Q: What is the target, and where does the binder sit on it?

A: The target is a PadR-type transcription regulator, possibly just one domain of the protein. The binder, an antibody Fv, is modelled against a site made of helices, strands and their connecting loops, with a mix of aromatic and charged side chains.

Q: Here is the target sequence: MGAKISSDLIRGHTDTIVLAILKEGDSYGYEIYKKIIEKSEGQYELKEATLYSSFRRLEQEGCVTSYWGSETQGGRRKYYSMTASGETLYKRNRDDWEFTKEVIDKLL

And here is the starting Fv: VH: EVQLVQSGAEVKKPGASVKVSCKASGYTFTDYGIHWVRQAPGQGLEWIGGIDFLLEEIYYRRKFQGRVTMTADTSTSTVYMELSSLRSEDTAVYYCARPLSDNLEHAFILAYWGQGTLVTVSS VL: DVQVTQSPSSLSASVGDRVTITCRSSQSLLKSFGKNTLSWYLHKPGKAPQLLIYDASTRASGVPDRFSGSGSGTDFTLTISSLQPEDFATYYCLQFKNERLTFGQGTKVEIK

Predicted structure:
Amino acid sequence: MGAKISSDLIRGHTDTIVLAILKEGDSYGYEIYKKIIEKSEGQYELKEATLYSSFRRLEQEGCVTSYWGSETQGGRRKYYSMTASGETLYKRNRDDWEFTKEVIDKLL
Amino acid sequence: EVQLVQSGAEVKKPGASVKVSCKASGYTFTDYGIHWVRQAPGQGLEWIGGIDFLLEEIYYRRKFQGRVTMTADTSTSTVYMELSSLRSEDTAVYYCARPLSDNLEHAFILAYWGQGTLVTVSS
Amino acid sequence: DVQVTQSPSSLSASVGDRVTITCRSSQSLLKSFGKNTLSWYLHKPGKAPQLLIYDASTRASGVPDRFSGSGSGTDFTLTISSLQPEDFATYYCLQFKNERLTFGQGTKVEIK
């Protein structure tokens, strides 16, 4: 497992990736991290600060909401839930990515 | 250099509470969590819990639920662990520890340790 | 909670011996891409614990190459290829599946 995605190529996509995870259900920070590692096959290294910044931006923009989870599972965790605005942003960004891929492929 | 300096030894009576501090230096305090581990006399190591400041997540071993509180003061780069309703079996050396790196895959790999704080619970 | 059990509880060995300590988990510790949520620690009386191995097989910085870790899933091994006098200590495995950590009961290594 040697290859890692370039930081230049992944820049600007963290918010869309987080929304893609939340589309599958509410989740908390470390769980979202685990799903990103699993889905990227370990090729996207994710720092805590990067993930936190994404949550902050998405919440400020109304794309996610947050709430405290139950302590009955041996801890207290902040959960995130995608809003309707979040789903709209996700779909737009996914379509923009597909268009960007098509344009770049013609140029390479 | 990463350093974790803990508060001094404490002697407490059963039923009291103890609050152990862990002052961090040599790194950006909020980029990492802090974990707490103890060792009672003649026993092995036991994880108590951990706190992640940015993600606002607290993890603890179920046996400590309701008795352990972890807090932080970012202005002094200090983490506190408070254990309440103390019993004689809570006598132990308590350690704070920091993860290996600010990569979340290393959040539970305990690479840097404080010097330990002896807490003695006796009547 | 996930439990881990070490074997043996203690051993005596001579300088130069190969020492093997096992750690068995009640659940698989395998996560994506061949990595495992298992670490090994060394603890000497009067000192803080020291990280030796993480991800089951990766040596921490500054750890001598006579220490190696192996295994995956439920069965893990710490090996000291040629025991040195400074290796007298108690060794612990630690699992962190599901964000709750459990140490094994420890293995005390005594130098003859």

How should I read the residue names and results?

A: H: and L: mark the binder's heavy and light chains, and residues without a prefix belong to the target. Numbering runs sequentially along each chain, not by an antibody scheme. Every structure and every effect on binding described here is a computer prediction, not a measurement. Each step makes one substitution in the incumbent, the best design so far, and is compared with it.

Q: What does H:Ile58Thr do in CDR-H2?

A: It ranks about the same, so the starting design remains the incumbent. H:Ile58 forms a backbone-to-backbone hydrogen bond with target Arg76. Threonine keeps that bond and adds another to the Arg76 backbone, with no evident benefit. The position probably contributes through its main chain, which either residue supplies.

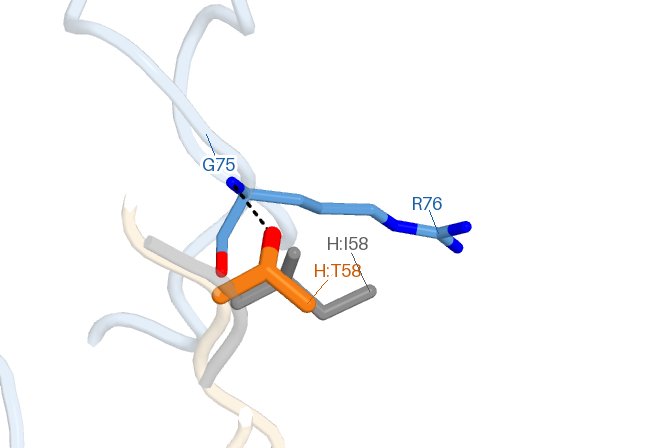
H:Ile58Thr is shown beside target Gly75 and Arg76, with the old side chain in gray, the new one in orange and the target's residues in blue. Here and below, any dashes link polar atoms that lie close in one sampled model; some don't hold up in repeat predictions, and the text doesn't count them.

Q: What about H:Asn103Tyr, in CDR-H3?

A: That is a predicted gain, and it is carried forward. The asparagine only grazes target Tyr33, Glu45 and Leu46, whereas the tyrosine lies against Glu45, Leu46 and Lys47. Its neighbour H:Leu104 also gains contact with Leu46 and Lys47. A broad ring seems to cover a stretch of target loop that the short amide hardly reaches.

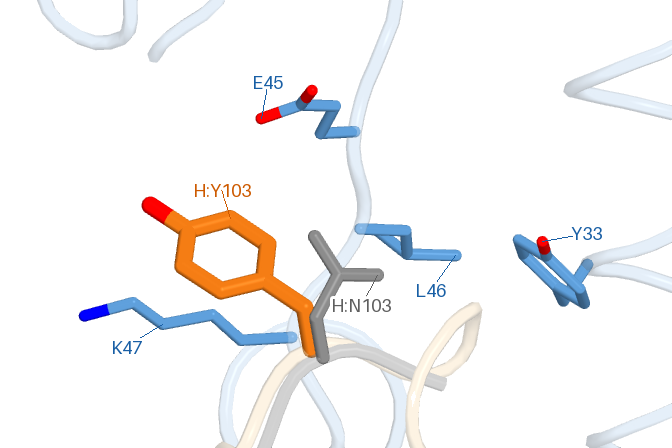
H:Asn103Tyr is shown with target Tyr33, Glu45, Leu46 and Lys47.

Q: How does H:Leu104Met fare next door?

A: The ranking hardly moves, and leucine stays. It nestles among target Tyr30, Tyr33, Leu46, Lys47, Glu48 and Leu51, with a main-chain hydrogen bond to Leu46. Methionine reproduces all of this, as one might expect of a flexible hydrophobic residue of similar volume.

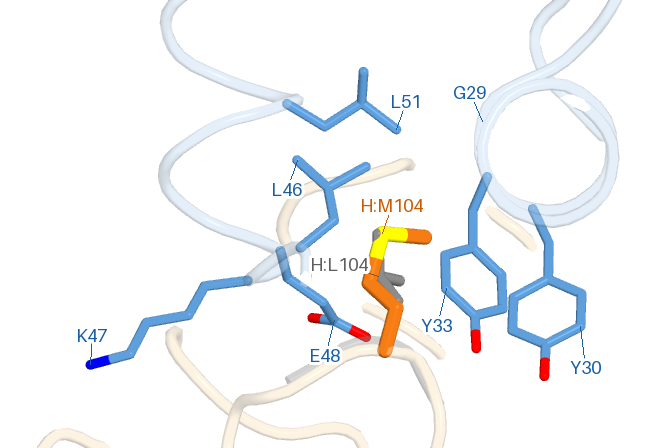
H:Leu104Met is shown among target residues including Tyr30, Tyr33, Glu48 and Leu51.

Q: On the light chain, what happens with L:Glu99Trp in CDR-L3?

A: It ranks worse and is dropped. The glutamate hydrogen-bonds to target Tyr28, rests against Tyr30 and forms a salt bridge with Lys34. Tryptophan keeps the tyrosine contacts but loses the bridge, while H:Asp52 and H:Leu55 make new contact with Tyr30. The bulky ring may disturb the fit around Tyr30, though this step alone cannot separate size from charge.

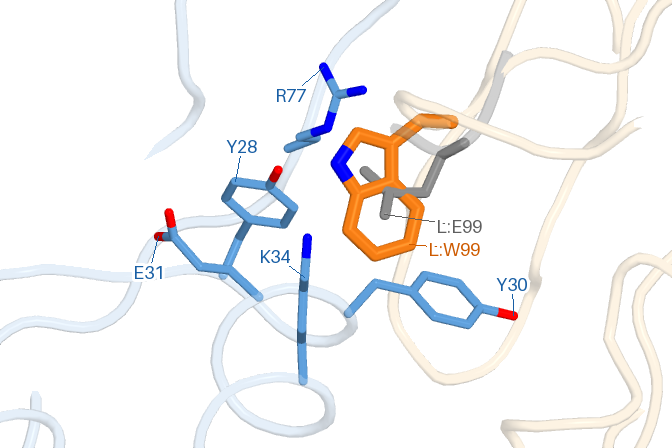
L:Glu99Trp is shown with target Tyr28, Tyr30, Glu31, Lys34 and Arg77.

Q: And tryptophan in CDR-H3, as H:Leu104Trp?

A: The predicted loss is large, so the incumbent stands. Where leucine sits between target Tyr30, Tyr33 and Leu51, the tryptophan variant has no reliably modelled position, leaving no new contacts to interpret. A plausible reading is that the hollow fits leucine or methionine but is too small for an indole ring.

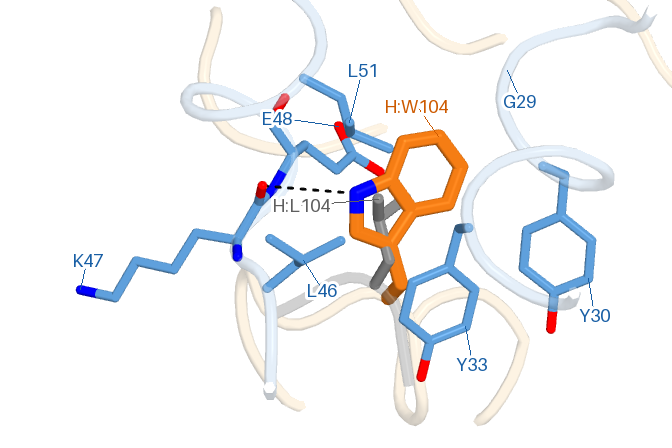
H:Leu104Trp is shown with target residues including Tyr30, Tyr33, Leu46 and Leu51.

Q: What comes of H:Tyr103Phe, which removes a hydroxyl?

A: It is effectively a tie, and tyrosine is kept. Phenylalanine covers target Glu45, Leu46 and Lys47 just as tyrosine does. This suggests that the advantage over asparagine comes from the ring, with little owed to the hydroxyl.

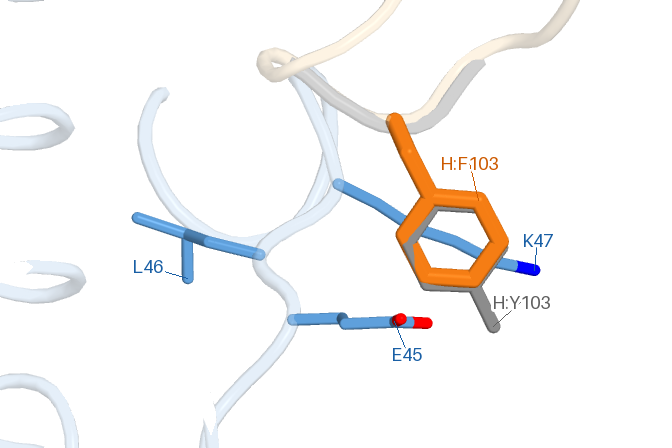
H:Tyr103Phe is shown beside target Glu45, Leu46 and Lys47.

Q: How does H:Asp102Arg, also in CDR-H3, compare?

A: It ranks far worse, and aspartate stays. Both residues touch target Lys47 and make a main-chain hydrogen bond with Glu48. Aspartate, however, forms a salt bridge with Lys47, while arginine puts a positive charge beside it. Turning attraction into repulsion is the likely cause, and new contacts elsewhere, including a salt bridge from L:Glu99 to Arg77, do not make up for it.

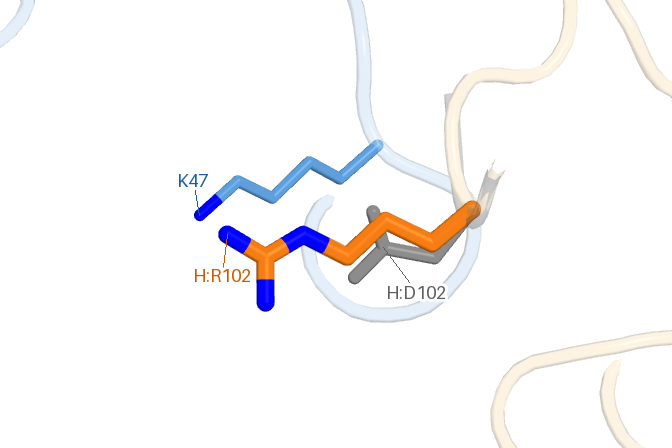
H:Asp102Arg is shown next to target Lys47.

Q: Back in CDR-L3, what does L:Glu99Tyr give?

A: A predicted loss, so glutamate remains. Tyrosine leans on target Tyr28 and Tyr30 but gives up the hydrogen bond to Tyr28 and the salt bridge with Lys34. H:Asp52 and H:Leu55 again pick up contact with Tyr30, hinting that tyrosine and tryptophan unsettle this region in a similar way.

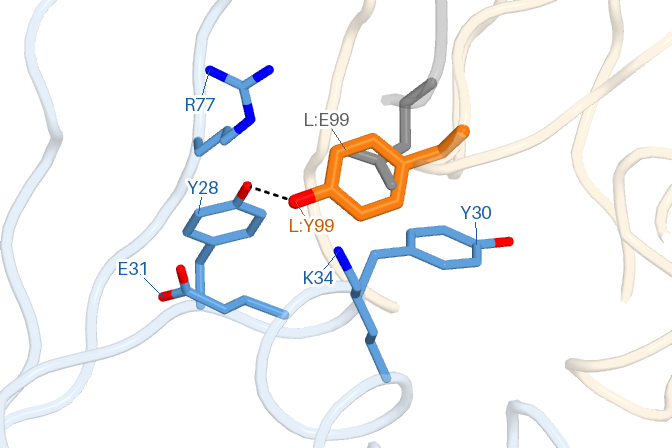
L:Glu99Tyr is shown with target Tyr28, Tyr30, Glu31, Lys34 and Arg77.

Q: What is the result of H:Glu57Lys in CDR-H2?

A: The design ranks far worse and is set aside. The glutamate hydrogen-bonds to the backbone of target Gly29 and Tyr30 and lies against Arg77. With lysine, the modelled complex is too uncertain to describe. A carboxylate can accept hydrogen bonds from backbone amides and suits a nearby arginine. Lysine offers neither property, which probably accounts for the loss.

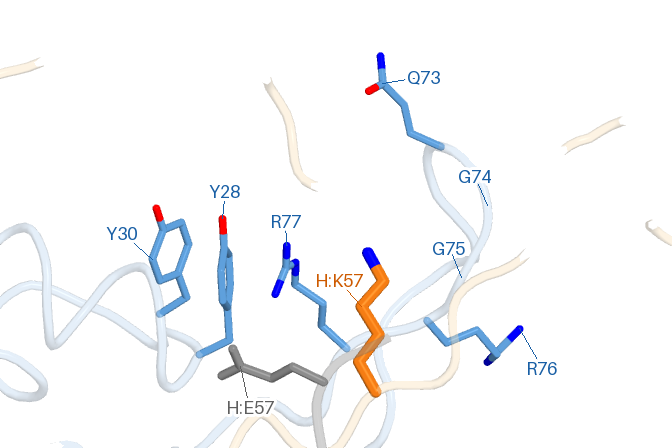
H:Glu57Lys is shown with target Tyr28, Tyr30 and the stretch from Gln73 to Arg77.

Q: Where does L:Glu99Gln land?

A: About level with the incumbent, which is unchanged. Glutamine loses the salt bridge with target Lys34, but it hydrogen-bonds to Tyr28 and Arg77 and sits against Tyr28 and Tyr30. The bridge therefore looks dispensable, at least when another polar contact replaces it. The aromatic variants more likely suffer from their bulk and shape than from lost charge alone.

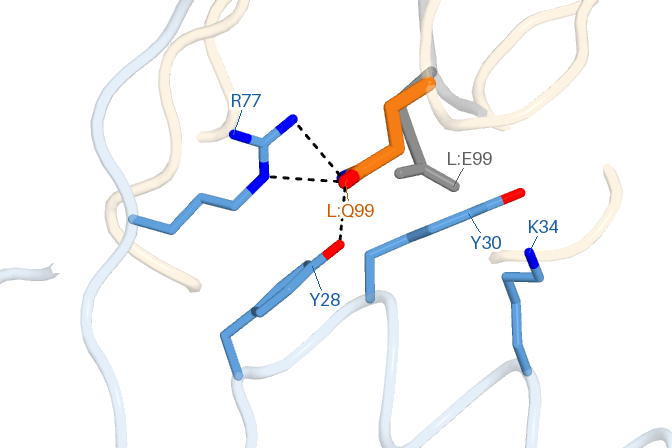
L:Glu99Gln is shown with target Tyr28, Tyr30, Lys34 and Arg77.

Q: What about L:Phe33Tyr, which adds a hydroxyl in CDR-L1?

A: This step brings a large predicted gain and sets a new incumbent. Phenylalanine contacts target Glu41 and Gly42, and tyrosine extends that footprint onto the helix at Ile37 and Glu38. Elsewhere, H:Glu105 gains a hydrogen bond to target Tyr33, and L:Lys35 forms a salt bridge with Glu45. No hydrogen bond appears for the new hydroxyl itself, so the benefit may come from fuller packing and better seating of the nearby loops.

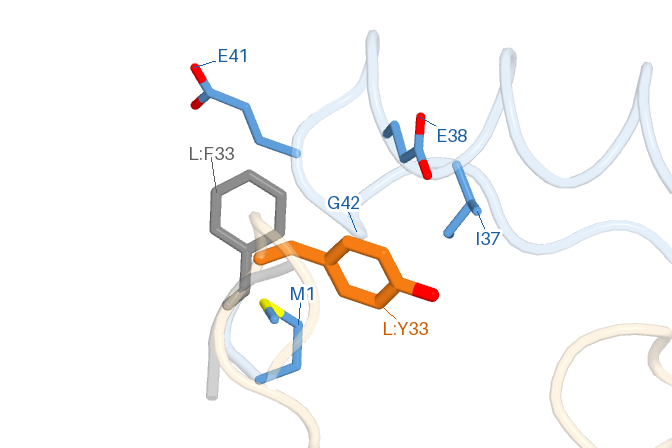
L:Phe33Tyr is shown with target Met1, Ile37, Glu38, Glu41 and Gly42.

Q: With L:Tyr33 in place, how does L:Glu99Tyr fare?

A: It ranks far worse, and glutamate is retained. Tyrosine still touches target Tyr30 and adds a hydrogen bond to its backbone, but the Lys34 salt bridge goes. CDR-H2 again gains contacts with Tyr30, while H:Glu56 loses its main-chain bond to Lys78 and H:Glu105 its hydrogen bond to target Tyr33. A ring here seems to disturb the interface well beyond its own position.

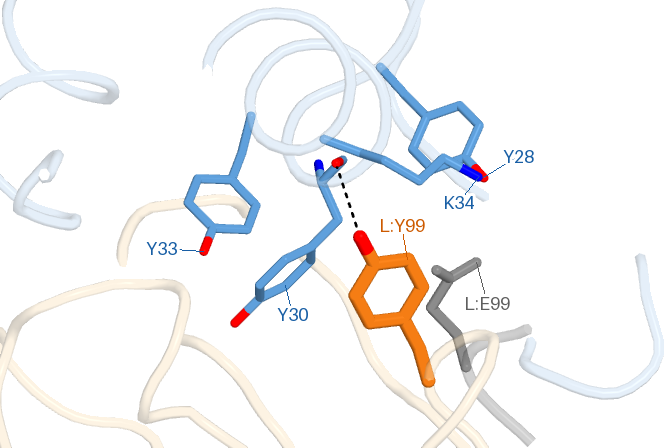
L:Glu99Tyr is shown with target Tyr28, Tyr30, Tyr33 and Lys34.

Q: What does H:Asp52Met do in CDR-H2?

A: It ranks better and joins the incumbent. The aspartate presses against target Glu48, putting like charges together. Methionine is neutral and rests on Tyr30 instead, while the backbones of H:Leu54 and H:Leu55 gain hydrogen bonds to Glu48. H:Glu56 gives up some contact with Lys78. Relief of repulsion and added hydrophobic contact may both help, and this step does not distinguish them.

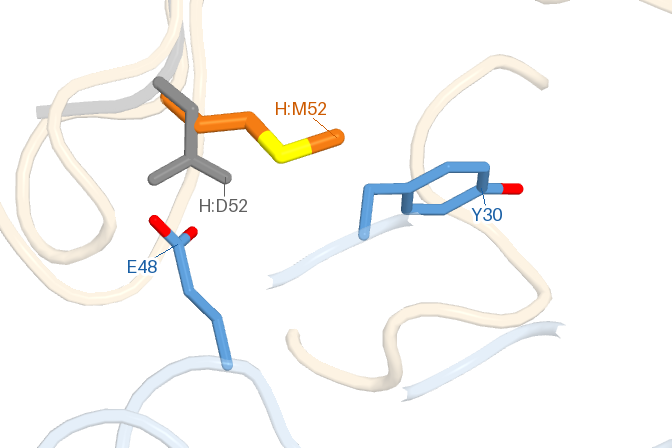
H:Asp52Met is shown with target Tyr30 and Glu48.

Q: And H:Tyr32Arg, in CDR-H1?

A: There is no appreciable change, so tyrosine stays. Either side chain only skims target Glu48. Arginine forms no salt bridge despite its complementary charge, probably because the position is too peripheral.

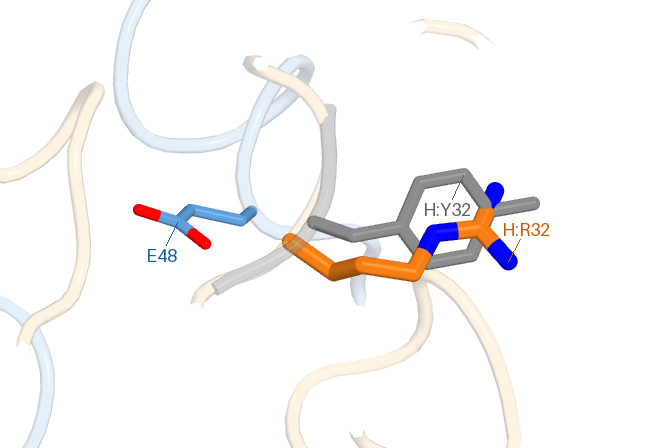
H:Tyr32Arg is shown with target Glu48.

Q: Which design comes out best overall?

A: The one combining H:Asn103Tyr, L:Phe33Tyr and H:Asp52Met. It ranks far better than the start, and its interface is predicted with confidence.

Its sequence is: VH: EVQLVQSGAEVKKPGASVKVSCKASGYTFTDYGIHWVRQAPGQGLEWIGGIMFLLEEIYYRRKFQGRVTMTADTSTSTVYMELSSLRSEDTAVYYCARPLSDYLEHAFILAYWGQGTLVTVSS VL: DVQVTQSPSSLSASVGDRVTITCRSSQSLLKSYGKNTLSWYLHKPGKAPQLLIYDASTRASGVPDRFSGSGSGTDFTLTISSLQPEDFATYYCLQFKNERLTFGQGTKVEIK

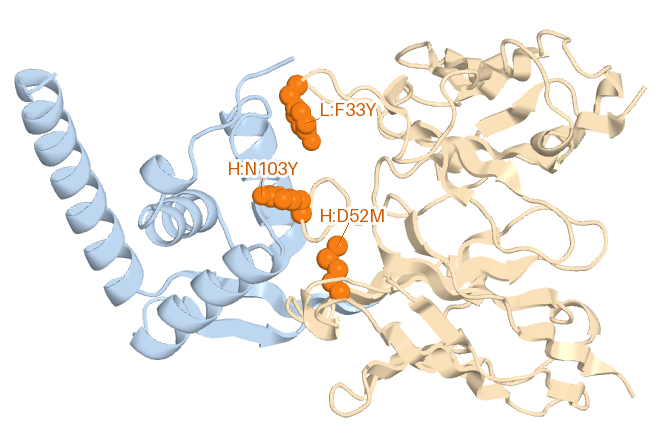
The whole final complex is shown with the target in pale blue, the binder in pale orange and the side chains that differ from the start as orange spheres.

Q: So what does this target want from a binder?

A: The predictions favor acidic residues at H:102, facing target Lys47, and at H:57, by Arg77 and the backbone of Gly29 and Tyr30. At H:52, near Glu48 and Tyr30, they prefer neutral, hydrophobic methionine to aspartate. For packing, they favor an aromatic ring at H:103 over Glu45 to Lys47, leucine or methionine at H:104, and tyrosine at L:33 against Ile37 and Glu38. L:99 does best with a slender polar side chain, glutamate or glutamine, while H:58 and H:32 tolerate the substitutions tried.

What the predictions disfavor is a positive charge at H:57 or H:102, tryptophan at H:104, and a bulky aromatic residue at L:99.